# Side-chain edits to a minibinder against a Butyrivibrio LytTR-type protein

The binder covered one face of the C-terminal helix of its target, an HTH LytTR-type domain-containing protein from Butyrivibrio, along with a little of a nearby strand and loop. This surface had a nonpolar middle of methionine, valine, leucine and tyrosine, with lysines at both ends. All structures and effects on binding described here were computed, not measured, and may be mistaken.

Target sequence: MDSRIFSKQHGGGVALLRQSEIVYLQVDDKYINIYTDTNKYYVRSSLNECMRKLEKNFVRISRNVVVNFDNAVCVQDGEVIVNNGDKLSVSRRRWKEVKMAYMVYLNEK

Starting binder, 86 residues: MKGEIQVRYLLRFNPQLRREAQKVLRRAKLSEEEAADMNMAVDVTPVGDDTISVRLSLTYGGRVYSETFRMSARDFLRFLRRKRAQ

Folding the sequences together gives this model.
């Protein structure tokens, strides 16, 4: 099931993104940046509001970042490495729970 | 984490998991061939920065056979990725 969300592109226009294309979301002031392999989108919303629309494979790893585990390559050394090469820091308080969540994710293929 | 994993994967993808799964099978008096398609319950609890406690359990013939041991979280994650790739 590949649910979609509304977003905007830099330069204007509305985009309807497939959740499977999303690599991670990041808080930027009053906006949420949405990164795919090749593009950056945004929505005026809160991370909590976005999370309510996202499938369970999206996991909050810090105050400001939610990652799509479908696009994670490695969870190690306090970081999530994603398939576009970015390294996303996991907050210290969440590190154990993020590792455990990734174990659950991997085991439920 | 609480889940189930097929015995065939526990025997193949990590030496420590193989050894511990074999102990469970010996106690249940099952060969690897008889058990390959059975599942063990797996209960994982963090006990350190990179250390987890793992309990493997098999219910067979109305009895529960289990082994509890510690291993590297990194090793267990690598095992899960290998299993998922199947």
């Amino acid at each position: 099931m590949d649910s979609r969300i509304f977003s905007k592109q830099h330069g204007g226009g509305v985009a309807l993104l497939r959740q499977s294309e999303i690599v991670y979301l990041q808080v930027d002031d009053k906006y949420i940046n949405i990164y795919t392999d090749t593009n950056k989108y945004y929505v005026r919303s809160s991370l909590n509001e976005c999370m309510r629309k996202l499938e369970k494979n999206f996991v909050r790893i810090s105050r400001n970042v939610v990652v799509n585990f479908d696009n994670a390559v490695c969870v190690q050394d306090g970081e999530v490495i994603v398939n576009n090469g970015d390294k996303l820091s996991v907050s210290r308080r969440r590190w154990k729970e993020v590792k455990m969540a990734y174990m659950v994710y991997l085991n439920e293929k | 984490m609480k889940g189930e994993i097929q015995v065939r994967y526990l025997l193949r993808f990590n030496p420590q998991l193989r050894r511990e799964a074999q102990k469970v099978l010996r106690r249940a008096k099952l060969s690897e061939e008889e058990a390959a398609d059975m599942n063990m319950a797996v209960d994982v609890t963090p006990v350190g920065d990179d250390t987890i406690s793992v309990r493997l359990s098999l219910t067979y013939g109305g009895r529960v056979y289990s082994e509890t041991f510690r291993m590297s979280a990194r090793d267990f994650l690598r095992f899960l990725r290998r299993k998922r790739a199947q």

In the starting model, the binder's fourth helix laid F76, L77 and L80 against target M103, while its R84 reached target Y105, L106 and K109. From the binder's strands, M1 and I52 also met target M103, and V44 and P46 covered target M100. Each candidate was made from, and compared with, the baseline: the best design up to that point.

## M1V, F13H and E33D

The candidate combining M1V, F13H and E33D underperformed the starting design by a wide margin in silico. Binder M1, on the first strand, had lain against target M103, V104 and N107, whereas F13 and E33, in the first and third helices, had no consistent target contact. The variant could not be placed reliably. Lost reach at position 1 or a disturbed fold could have been responsible.

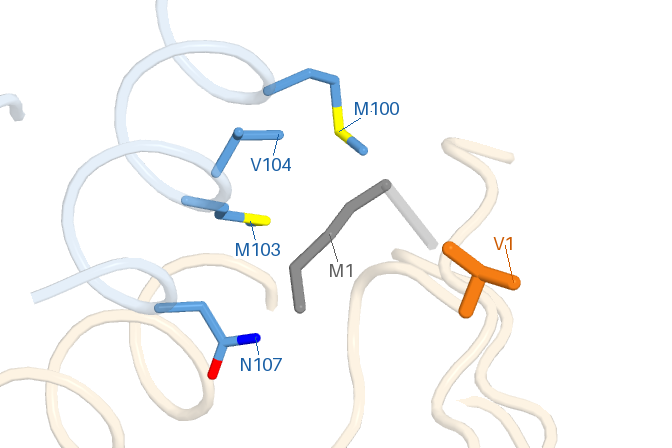
M1V overlaid on the baseline pose, with the old side chain in gray, the new one in orange, and target M100, M103, V104 and N107 in blue. Only one of the repeated predictions is pictured each time, with dashes for its possible hydrogen bonds; some don't hold up in repeat predictions, and the text doesn't count them.

## A73D

A73D was predicted to strengthen binding. On the binder's fourth helix, alanine had only grazed target M103, but aspartate formed a salt bridge with target K99. Pairing a carboxylate with this lysine probably explained the gain. Elsewhere, binder K83 settled against target N107, and binder R74 left target Q76. A73D was carried forward.

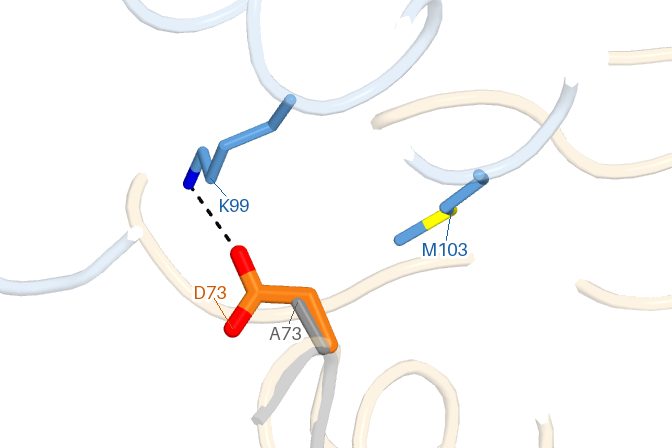
A73D beside target K99 and M103.

## M1T, D73Q and K83Q

With M1T, D73Q and K83Q, predicted affinity was much lower. No dependable binding geometry emerged. The edits shortened binder M1, removed the charge paired with target K99, and replaced the lysine resting on target N107, so the loss could not be assigned to any one of them.

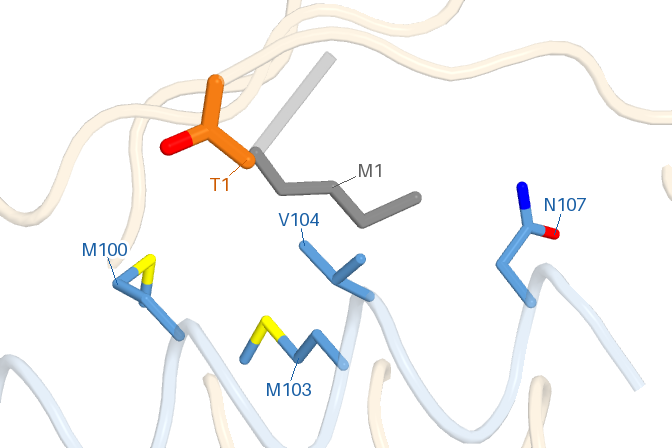
M1T superimposed on the baseline pose near target M100, M103, V104 and N107.

## E4H, F76I and R84W

The modelled interface deteriorated sharply with E4H, F76I and R84W. In the baseline, binder E4 had made a backbone hydrogen bond to target N107, F76 had covered target M103, and R84 had hydrogen-bonded to the side chain and backbone of target Y105. Tryptophan would hardly reproduce arginine's flexible reach, but the variant's placement was too uncertain to show which contacts survived.

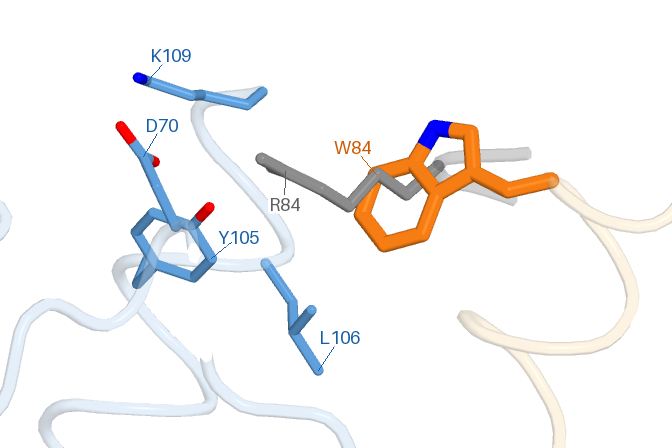
R84W laid onto the baseline pose, with target D70, Y105, L106 and K109.

## L77F, L80F and R84K

Together, L77F, L80F and R84K were predicted to impair binding severely. Both binder leucines had touched target M103, with L80 also meeting target L106 and N107. The rings may have crowded this patch, and lysine has fewer hydrogen-bond donors than arginine to offer target Y105. Without a trustworthy pose, neither explanation could be checked.

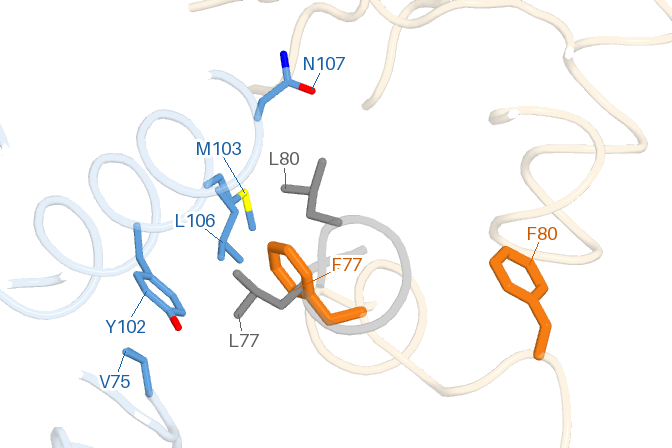
L77F and L80F overlaid on the baseline pose among target V75, Y102, M103, L106 and N107.

## D50T, L77I and R81A

The candidate carrying D50T, L77I and R81A outperformed the baseline in silico. Binder I77 kept leucine's contact with target M103 and added target Y102. Binder A81 only brushed target L106, where arginine had packed, and loop residue T50 came marginally within reach of target K99, whereas aspartate had lacked a stable partner. Isoleucine's branching may have suited the nonpolar patch, although no edit was tested alone. All three entered the baseline.

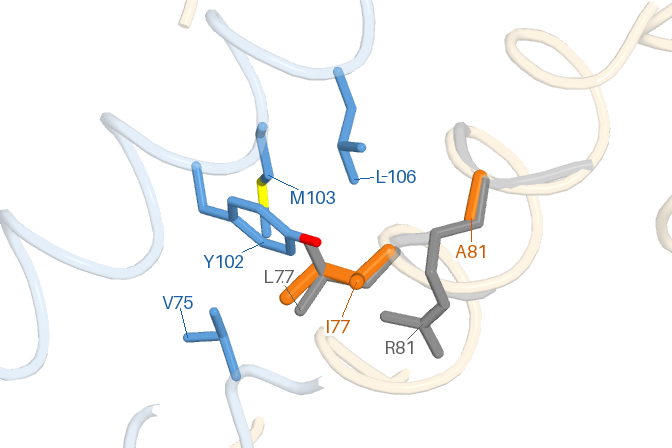
L77I and R81A with target V75, Y102, M103 and L106.

## F76R

F76R alone was predicted to weaken binding greatly. The binder's phenylalanine had rested on target M103, and with arginine no convincing complex was obtained. Aromatic rings pack well against methionine, so placing a charge here probably disrupted the nonpolar centre of the interface.

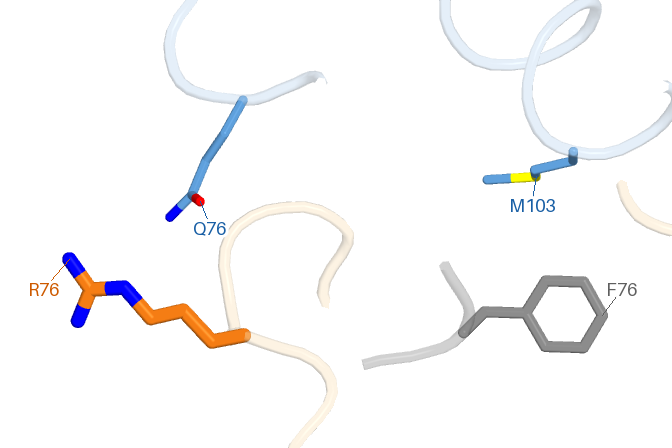
F76R superimposed on the baseline pose beside target Q76 and M103.

## R84I

Predicted affinity was lower with R84I. Isoleucine, near the end of the binder's fourth helix, still touched target L106 and K109, but lost the packing and hydrogen bonds to target Y105. A salt bridge appeared between binder D49 and target K96, apparently without making up for arginine's length and polar tip.

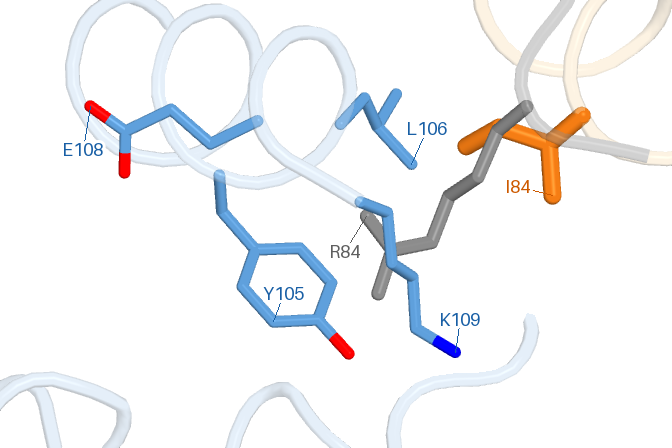
R84I next to target Y105, L106, E108 and K109.

## I52Y

The I52Y candidate fell far short of the baseline in silico. Binder I52, on the third strand, had contacted target M103, and the tyrosine variant had no well-defined position on the target. A larger ring bearing a hydroxyl may not have fitted between strand and target helix.

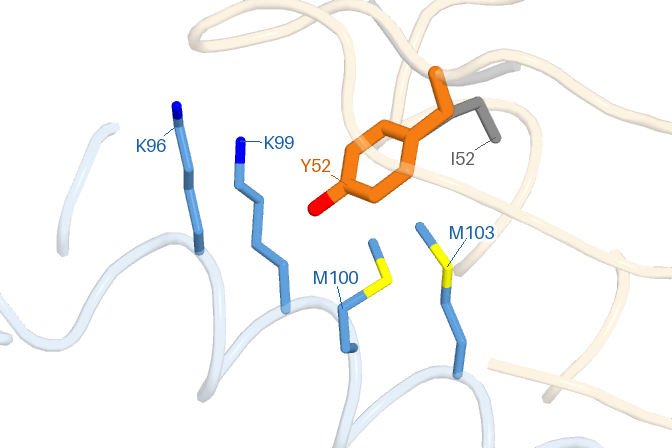
I52Y laid onto the baseline pose, facing target K96, K99, M100 and M103.

## D73E

With D73E, the modelled interface deteriorated markedly. Glutamate retained the packing and salt bridge with target K99 and also touched target M103. However, binder V44 and P46 lost target M100, and binder I52 lost target M103. Accommodating the extra methylene may have shifted the strands away from the target, a cost that conserving the charge did not prevent.

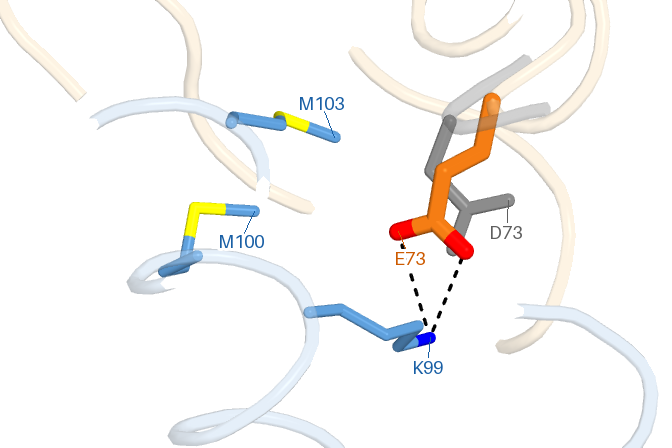
D73E with target K99, M100 and M103.

## E4A

E4A left predicted affinity essentially unchanged. This first-strand binder position hydrogen-bonded to target N107 through its backbone, and alanine did the same, which suggested that the side chain mattered little. Binder P46 lost contact with target M100, and the baseline kept E4.

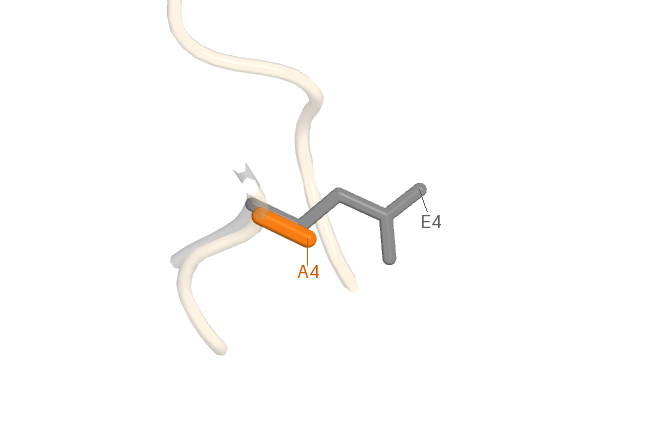
E4A, with no target residue near enough to be drawn.

## D49T, F76V and R84V

Combining D49T, F76V and R84V was predicted to weaken binding drastically. Binder loop residue D49 had made a backbone hydrogen bond to target K99, while F76 and R84 had engaged target M103 and Y105, respectively. The valines were plausibly too short for those roles, but the complex could not be modelled with confidence and the effects were inseparable.

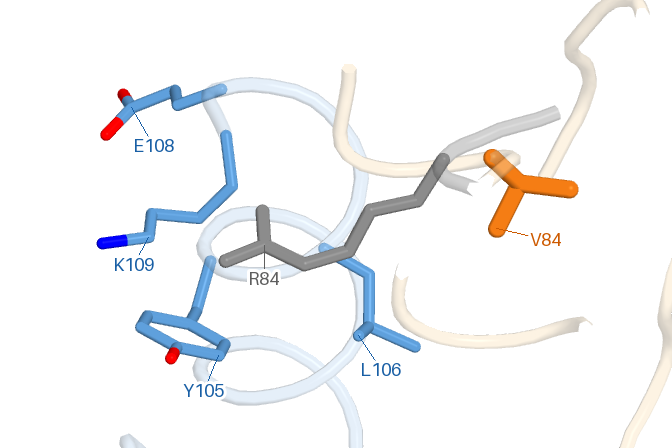
R84V near target Y105, L106, E108 and K109.

## P46F

The modelled interface improved with P46F. Proline, on the binder's second strand, had contacted only target M100, whereas phenylalanine spanned target K96, K99 and M100. The ring probably benefited from the lysines' aliphatic stems as well as the methionine. Binder D49 gained a salt bridge with target K96, although binder V44 lost target M100. P46F joined the baseline.

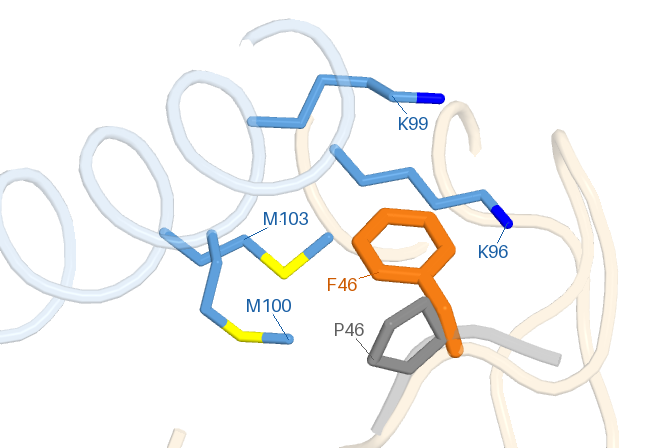
P46F alongside target K96, K99, M100 and M103.

## M1V, D73V and R84S

The candidate with M1V, D73V and R84S heavily underperformed in silico. It shortened binder M1 beside target V104, removed the acid facing target K99, and truncated the side chain that had reached target Y105. Any of these could have mattered, and no reliable pose was available to distinguish them.

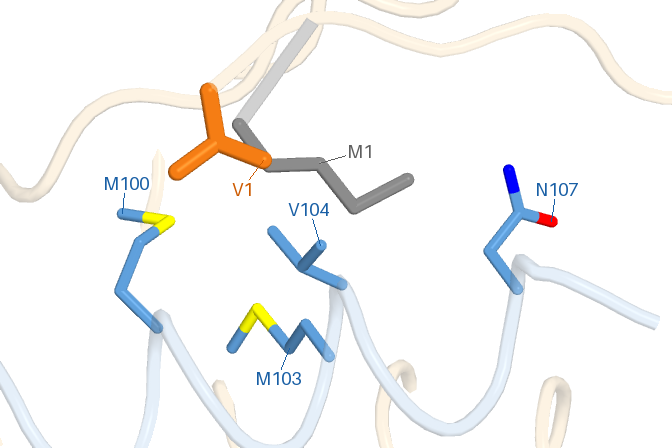
M1V overlaid on the baseline pose, with target M100, M103, V104 and N107.

## D73Q

On its own, D73Q gave much lower predicted affinity. A hydrogen bond from glutamine replaced aspartate's packing and salt bridge with target K99, and binder D49 lost its salt bridge with target K96. Taken with D73E, this suggested that the position favored a side chain that was short as well as acidic.

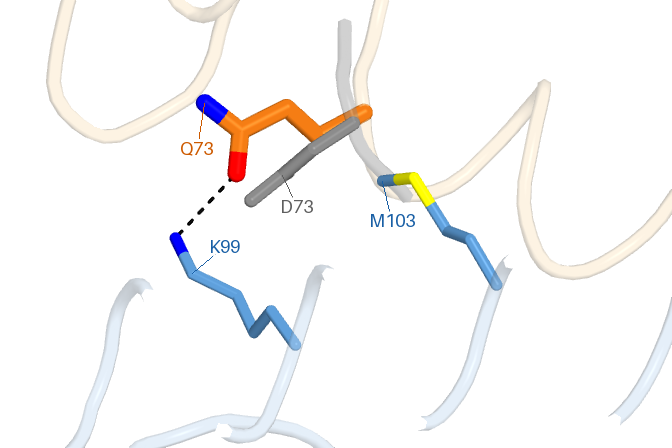
D73Q beside target K99 and M103.

## T50I, R74Y and L80E

T50I, R74Y and L80E were jointly predicted to impair binding. Binder position 50 still only skimmed target K99. Binder Y74 leaned on target Q76 in place of arginine's salt bridge with target D77. Binder E80 kept target L106 and N107 and hydrogen-bonded to the latter, but gave up target M103. Binder K83 lost its own hydrogen bond to target N107, while binder I77 gained contact with target K99. The lost ion pair and methionine packing were both plausible causes, and the edits were not retained.

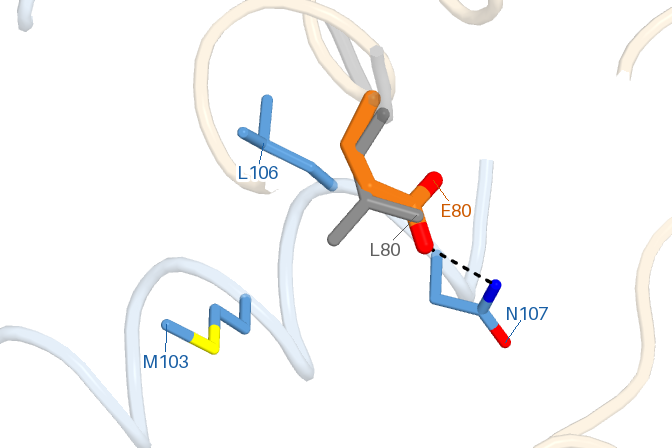
L80E with target M103, L106 and N107.

## P46F, D50T, A73D, L77I and R81A combined

The best design of the series carried P46F, D50T, A73D, L77I and R81A. It far outperformed the starting design in silico, and its interface was modelled with confidence.

Final binder: MKGEIQVRYLLRFNPQLRREAQKVLRRAKLSEEEAADMNMAVDVTFVGDTTISVRLSLTYGGRVYSETFRMSDRDFIRFLARKRAQ

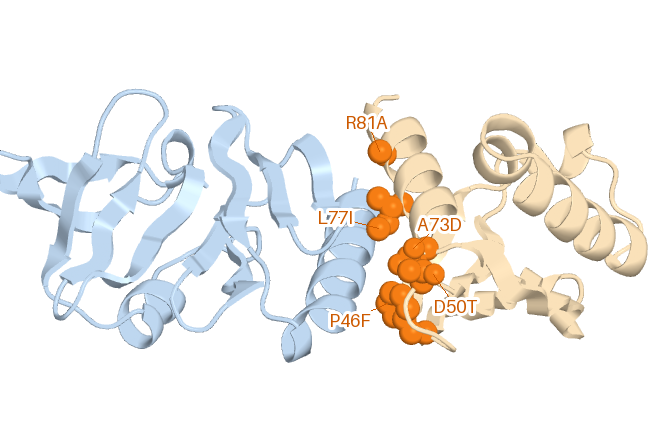
The whole final complex, with the target in pale blue, the binder in pale orange, and side chains that differ from the start as orange spheres.

The predictions favored nonpolar cover for the middle of the target helix. Binder M1, F76, I77 and L80 surrounded target M103, with I77 extending to target Y102, and an aromatic ring at binder position 46 lay across target K96, K99 and M100. Around this centre, they favored matched polar partners, especially aspartate at binder position 73 for target K99 and arginine at 84 for target Y105. Binder D49, R74 and K83 paired with target K96, D77 and N107, respectively, although none was edited alone.

The single edits argued against a positive charge at binder position 76, a bulky polar ring at 52, longer side chains at 73 even when acidic, and a short nonpolar one at 84. Shortening binder M1 or replacing L80 appeared only in combinations, all predicted to weaken binding, so the case for keeping those residues was less direct.